The target is a transposase InsO family protein from an unclassified Streptomyces, possibly just one domain of it.

Target sequence: MRITGIEGRHLRRRKRTTVPDRIASPAPDLVQRVFHAGDLDEKWCGDITYVQVGGSWMYLACVLDICSRRVLGWSMASHMRTELVIDALNMAVATRGGSVTGVIFHADRGAQYTAAMFAQVCDGYGIRRSMGRVGSSYDNALAESFWQGLKRETMYQRLFTTMRQARLEIFQWLTYYNVRRRHSALNYLSPVEFEQQHLSAAKLAIAA

Starting nanobody (VHH), numbered sequentially along the chain: EVQLVESGGGLVQAGGSLRLSCVASGISISGNLTAWYRQPPGNERDWVATIADGETEYADSVKGRFTVSRDNAKNTLYLQMNSLEPEDTATYYCWDDYKGIWGQGTLVTVSS

Predicted structure:
């Protein structure tokens, strides 16, 4: 029995553009028991959410530093192909100056994060993948709180009407989140303020 | 094919001014969200300023000293930097939200 629906509601058009779903070897859960990170660029987490825009969907992938809660990179697209998460990861690496060898990147086992192409990009950066439904309760709460804040503060009263509007408002919120939004978990600093304080403390320690 | 090319960097003394340009080719930046970032030597790439649809935003460290603008007819993003401080020393990158593309950067050195 075979499904030959013309609809995209299913596995579409098995064309070469739908990229063979070659899944990378399963990554271990490297975040066990270490539910926080003591330094920047020890552990990142990646996640995807859906954003309604008019009668369509936009997909947003983000990469966060678990230590500082800073959003290091994001990507917005009308598709959920693996490139979505690769683009967010590439932005995160650029944010950190291009050298991130040894970072643990944690995500759920979604198709985008288990794809061989994503694994190859991680390998090229020296990033170690960590996969699990739950890396730790802290990581899950961080992602949930982040998405809830974004959605409540950008589209609480009304939905976005165009992709351009959605992109602009989400970018503005992400910048606000990084630079100004205070977090009790960061001793009431914003993620960028926290990173600045963290880096200053590290410099003083080295100078001593 | 799509490129962003920054220019206008150089050596300037503290208190001085400099204007950076970012010329886009292969895309139109009109109506797009475009931004300036900077990467100080040995540090992370930090957000500096954003422009979209005539609205602008600035990092606190540059507010009042830097002005972002765009000339849609020339497909060019600008950053006017006044009252420069040594802490402004960095490679400056332009970024466009369409496909998340970056330029190659232009170095600004502010000497004391």
């Amino acid at each position: 029995m075979r499904i030959t629906g013309i609809e995209g509601r299913h596995l579409r058009r098995r064309k070469r553009t739908t990229v063979p779903d070659r899944i990378a070897s399963p990554a271990p859960d490297l975040v066990q028991r270490v539910f926080h990170a003591g330094d920047l660029d020890e552990k990142w987490c990646g996640d995807i959410t859906y954003v309604q825009v008019g009668g369509s969907w936009m997909y947003l992938a983000c990469v966060l530093d678990i230590c500082s809660r800073r959003v290091l990179g994001w990507s917005m697209a009308s598709h959920m192909r693996t490139e979505l998460v690769i683009d967010a990861l590439n932005m995160a690496v650029a944010t950190r100056g291009g050298s991130v060898t040894g970072v643990i990147f944690h995500a759920d086992r979604g198709a985008q994060y288990t794809a061989a192409m994503f694994a190859q990009v991680c390998d090229g950066y020296g990033i170690r993948r960590s996969m699990g439904r739950v890396g730790s309760s802290y990581d899950n709460a961080l992602a949930e709180s982040f998405w809830q804040g974004l959605k409540r503060e950008t589209m609480y009263q009304r939905l976005f009407t165009t992709m351009r509007q959605a992109r602009l408002e989400i970018f503005q919120w992400l910048t606000y989140y990084n630079v100004r939004r205070r977090h009790s978990a960061l001793n009431y600093l914003s993620p960028v303020e926290f990173e600045q304080q963290h880096l200053s403390a590290a410099k003083l320690a080295i100078a001593a | 094919e799509v490129q962003l090319v920054e220019s206008g960097g150089g050596l300037v003394q503290a208190g001085g001014s400099l204007r950076l340009s970012c010329v886009a080719s292969g895309i139109s930046i009109s109506g797009n969200l475009t931004a300036w970032y900077r990467q100080p030597p040995g540090n992370e790439r930090d957000w500096v300023a954003t422009i979209a649809d005539g609205e602008t935003e600035y990092a606190d460290s540059v507010k009042g000293r830097f002005t972002v603008s765009r000339d849609n007819a020339k497909n060019t993003l600008y950053l006017q930097m006044n009252s420069l401080e040594p802490e402004d020393t960095a490679t400056y990158y332009c970024w466009d939200d369409y496909k998340g593309i970056w330029g190659q950067g232009t170095l600004v050195t502010v000497s004391s």

None of these binders has been made or assayed, so all structures and effects on binding are computed predictions.

## Candidate 1: positions 35 and 57

A35→N/E57→D is expected to reduce affinity. In the parent sequence, A35 of CDR1 only grazes target F171, and E57 of CDR2 only grazes target Q172. The changes put a polar amide near an aromatic ring and shorten an acidic side chain. The variant has no reliable modelled pose, so neither effect can be traced, and the parent sequence stays.

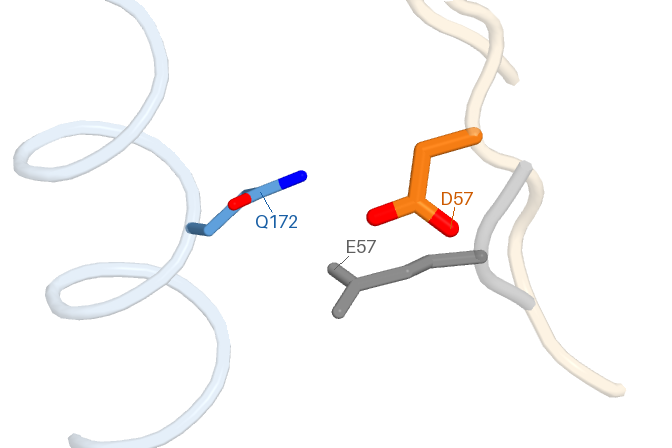
E57→D beside target Q172, with the old side chain in gray, the new one in orange and target residues in blue. In every panel, a dashed line is a polar contact in that particular model; the text counts only contacts that most of the models share.

## Candidate 2: position 98

Y98→D is predicted to be deleterious. Y98 in CDR3 has no stable contact with the target, yet swapping its ring for a small acid leaves the complex without a dependable pose. The contacts do not explain this result, and the change is set aside.

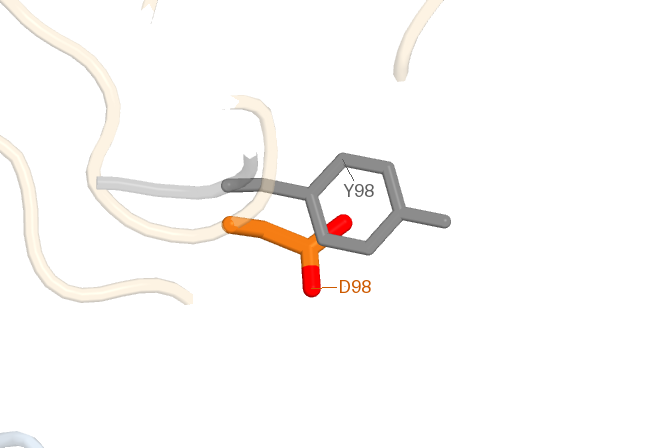
Y98→D, with no target residue close enough to be drawn.

## Candidate 3: positions 33 and 97

With L33→D/D97→N, the nanobody is less likely to bind, by the model. L33 in CDR1 rests against target L168 and F171, while D97 in CDR3 lies against target R167 and forms a salt bridge with it. The variant cannot be placed with confidence. Putting a charge on a hydrophobic patch and neutralizing a salt bridge partner could each be costly, so both residues stay as they were.

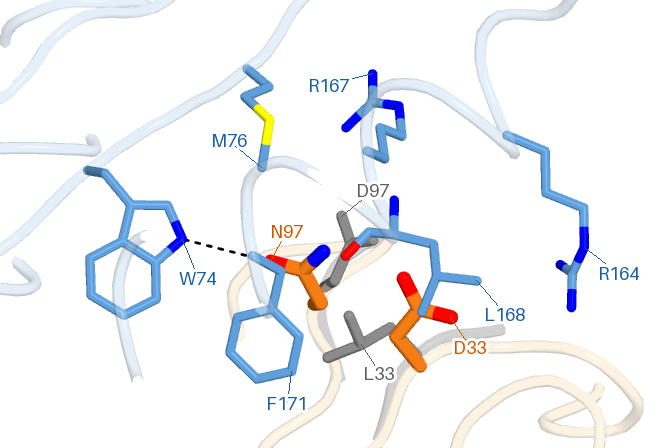
L33→D/D97→N with target W74, R164, R167, L168 and F171.

## Candidate 4: positions 30, 95 and 97

S30→Q/W95→Y/D97→G is expected to lower affinity. S30 in CDR1 merely brushes target R164, but W95 in CDR3 spans target W74, M91 and F171. Tyrosine offers that surface a smaller, more polar ring, and glycine removes the acid that pairs with target R167. These are plausible costs, though no clear pose emerges to confirm them. The parent sequence is retained.

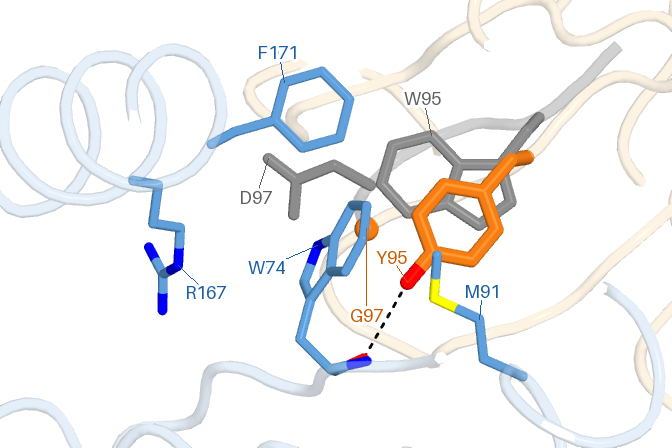
W95→Y/D97→G with target W74, M91, R167 and F171.

## Candidate 5: position 33

The prediction for L33→F is deleterious. Phenylalanine is hydrophobic like the leucine it replaces, but the model no longer settles on a pose. This lone change suggests that the space beside target L168 and F171 selects for shape as well as hydrophobicity. Leucine stays.

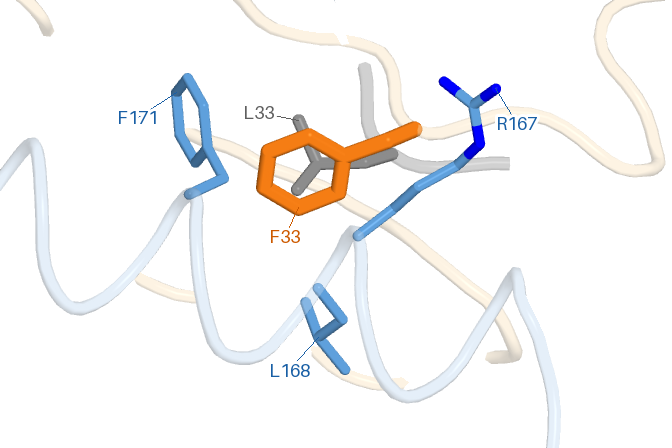
L33→F with target R167, L168 and F171.

## Candidate 6: positions 31, 35 and 53

G31→D/A35→Y/D53→V makes binding less likely, by the model. G31 in CDR1 makes a backbone hydrogen bond to target R164, which D53 in CDR2 only just reaches. The changes give up glycine's flexibility, move an acid from one loop to the other, and add a large ring near target F171. With no trustworthy pose, their effects cannot be separated, and none is kept.

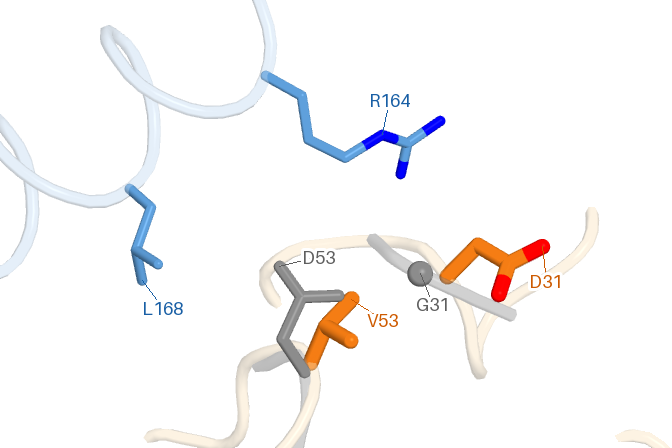
G31→D/D53→V laid onto the parent sequence's pose, with target R164 and L168.

## Candidate 7: positions 33, 50 and 97

Reduced affinity is expected from L33→I/T50→S/D97→T. Isoleucine shifts the branch point of the side chain facing target L168 and F171. Serine removes a methyl group from T50, a CDR2 residue that also leans on F171, and threonine cannot form a salt bridge with target R167. The pose is uncertain and any of these could matter, so the parent sequence stands.

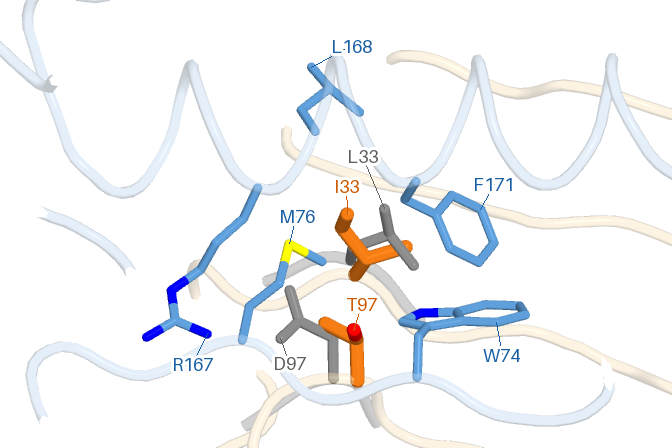
L33→I/D97→T with target W74, R167, L168 and F171.

## Candidate 8: position 33

L33→Y is predicted to be deleterious. As with phenylalanine, an aromatic ring in place of leucine gives no convincing pose. Adding a hydroxyl does not help, which fits the idea that a rigid ring sits poorly against target L168 and F171. The change is dropped.

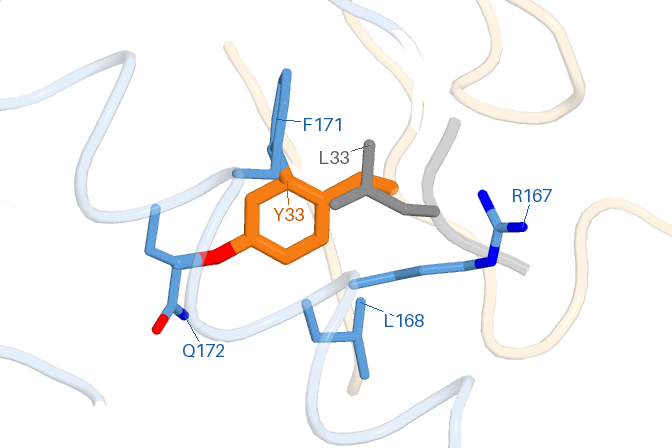
L33→Y with target R167, L168, F171 and Q172.

## Candidate 9: positions 35, 53 and 97

The A35→I/D53→E/D97→R variant is less likely to bind, by the model, and is discarded. It adds bulk near target F171, lengthens the acid near target R164, and reverses the charge facing target R167. Repulsion between arginines is a reasonable suspect, but the changes come together and leave no reliable pose to inspect.

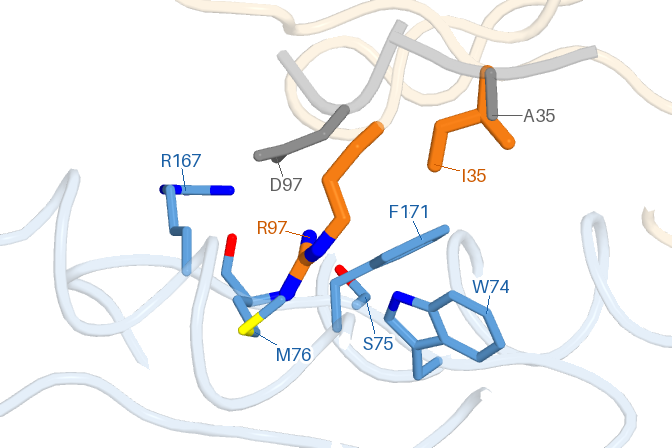
A35→I/D97→R laid onto the parent sequence's pose, with target W74, M76, R167 and F171.

## Candidate 10: position 97

D97→E is expected to reduce affinity. Glutamate keeps the charge that pairs with target R167 and adds just one methylene, yet the model cannot place the variant with confidence. The position seems to depend on the reach of the acid as well as its charge. Aspartate remains.

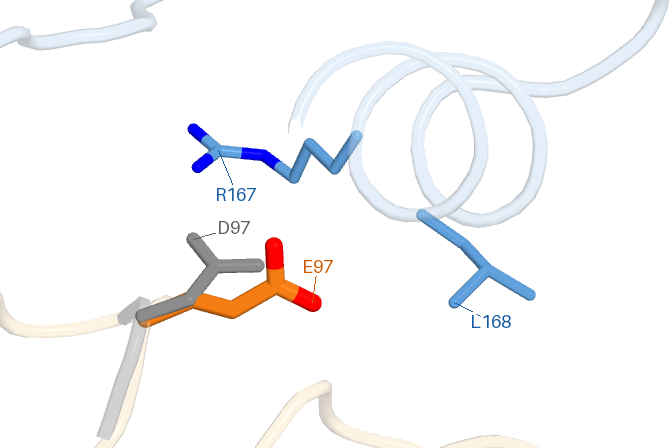
D97→E laid onto the parent sequence's pose, with target R167 and L168.

## Candidate 11: positions 34, 57 and 98

T34→L/E57→Q/Y98→D is expected to enhance affinity greatly. Position 34 in CDR1 has no persistent target contact before or after. The neutral Q57 settles against target Q172, which glutamate hardly touched. D98 now lies against target R167 and forms a salt bridge, so that arginine is held by both D97 and D98. The unchanged D97 also gains a hydrogen bond to target W74 and a backbone hydrogen bond to R167.

This network is an appealing explanation, but Y98→D alone was predicted to be deleterious in candidate 2. The benefit therefore involves at least one of the other changes and cannot be assigned to a single residue. All three enter the parent sequence.

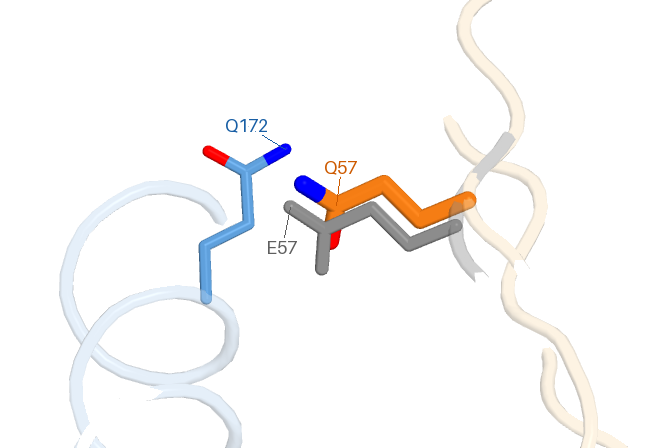
E57→Q beside target Q172.

## Candidate 12: position 100

G100→A is predicted to be beneficial. Glycine at this CDR3 position makes no lasting target contact, whereas alanine rests against target D87. The methyl group probably adds a little packing, and it may also restrict the loop's flexibility. A100 is carried forward.

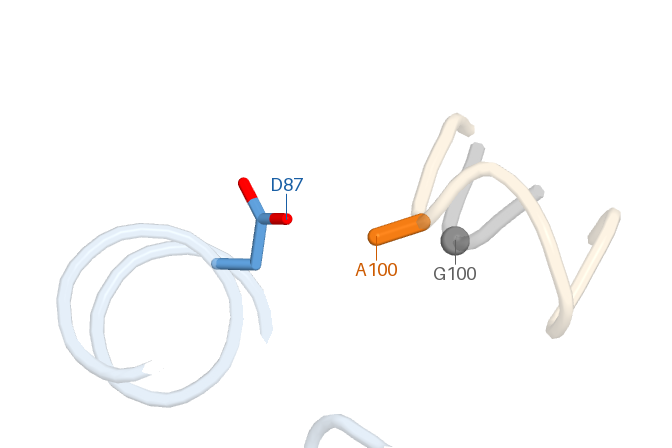
G100→A beside target D87.

## Candidate 13: positions 31 and 97

With G31→Q/D97→E, binding is much less likely, by the model. Q31 makes a backbone hydrogen bond to target R164, which G31 only skims in the current parent sequence. E97 keeps the salt bridge to target R167 and the contact with F171, but loses aspartate's hydrogen bond to W74 and its backbone hydrogen bond to R167.

Together with candidate 10, this suggests that the longer acid fits the site poorly, although Q31 may share the cost. Neither change is kept.

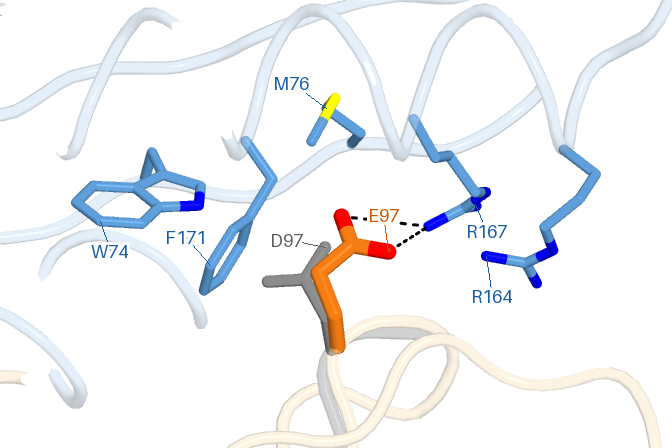
D97→E with target W74, R164, R167 and F171.

## Candidate 14: position 33

L33→R is predicted to be strongly deleterious. In the current parent sequence, L33 nestles against target R167, L168 and F171. The variant has no dependable pose, plausibly because arginine brings a long, charged side chain onto a hydrophobic patch bordered by another positive charge. Leucine is retained.

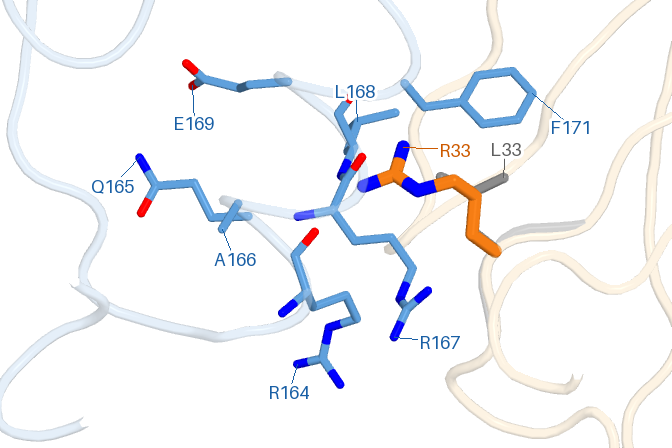
L33→R laid onto the parent sequence's pose, with target R164, R167, L168 and F171.

## Candidate 15: positions 52 and 54

A52→L/G54→D is expected to enhance affinity. In CDR2, A52 touches only target L168, while the larger leucine also reaches R164, whose aliphatic stem can pack against nonpolar groups. Position 54 makes no stable target contact as either glycine or aspartate. Wider packing by L52 is the visible difference, but D54 could contribute through loop shape or overall charge. Both join the parent sequence.

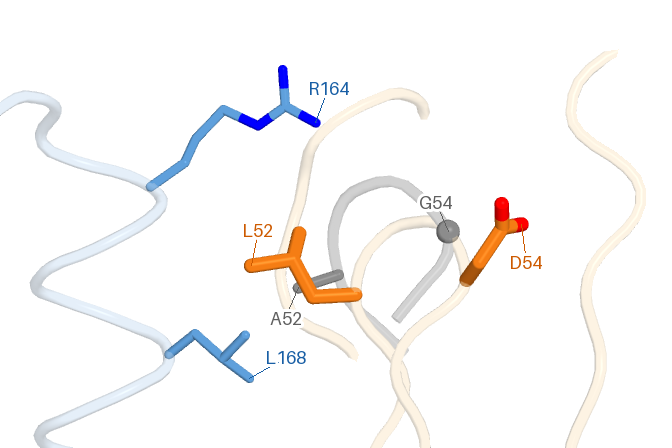
A52→L/G54→D with target R164 and L168.

## Candidate 16: position 33

A large drop in affinity is expected from L33→F. This time a pose is available, and F33 touches the same target residues as leucine: R167, L168 and F171. The losses appear in the nanobody's framework. R45 gives up its hydrogen bonds to target R70 and to the backbone of A94, and D46 loses its salt bridge with R70. The larger ring may shift the whole nanobody enough to disturb these contacts, so L33 stays.

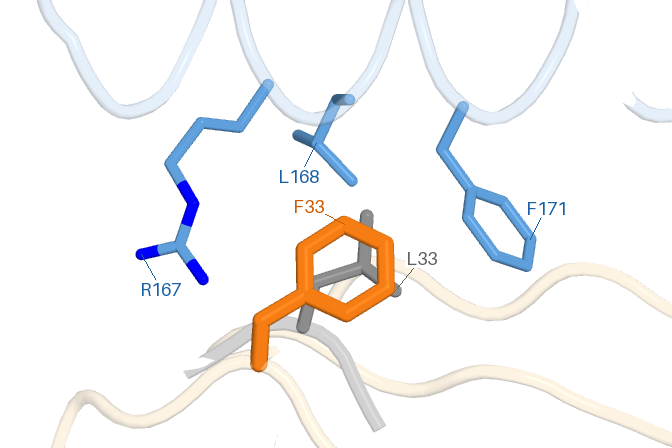
L33→F with target R167, L168 and F171.

## The resulting design

The best design overall is candidate 15, which carries T34→L/A52→L/G54→D/E57→Q/Y98→D/G100→A. It has a confidently modelled interface and is predicted to be far more likely to bind than the starting nanobody.

Final sequence: EVQLVESGGGLVQAGGSLRLSCVASGISISGNLLAWYRQPPGNERDWVATILDDETQYADSVKGRFTVSRDNAKNTLYLQMNSLEPEDTATYYCWDDDKAIWGQGTLVTVSS

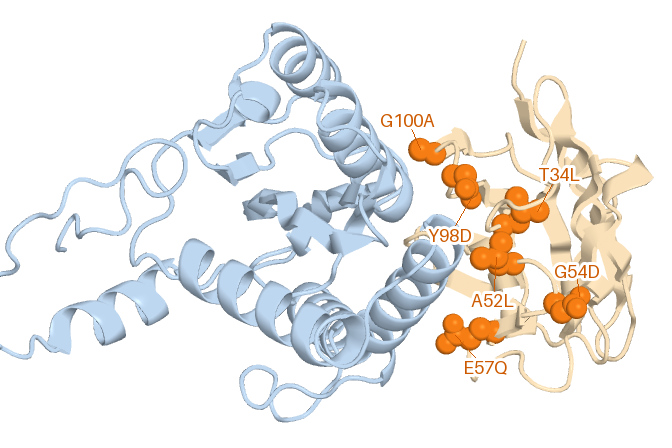
The whole final complex, with the target in pale blue, the binder in pale orange and side chains that differ from the start as orange spheres.

## What this target wants

The predictions favor nonpolar packing on the target helix bearing L168 and F171. Binder L33, Y37, W47 and T50 gather around F171, while L33 and L52 cover L168. Leucine is preferred at position 33, where phenylalanine, tyrosine and arginine are each predicted to be deleterious on their own.

Around that patch, the modelled interface pairs binder acids with target arginines: D97 and D98 with R167, D53 with R164, D46 with R70, and D60 with R180. Position 97 favors aspartate, whose short side chain suits a site where it also hydrogen bonds to target W74. D98 is favored only in combination, here with L34 and with Q57 against target Q172.

On the helix spanning target D87 to T95, the model favors a small methyl group from binder A100 against D87. The design also retains W95 on target M91, W102 on A94, and the hydrogen bonds from R45 to A94 and T95. The predictions argue against aromatic or charged residues at position 33, against lengthening or replacing the acid at 97, and against accepting a local fit that costs framework contacts elsewhere.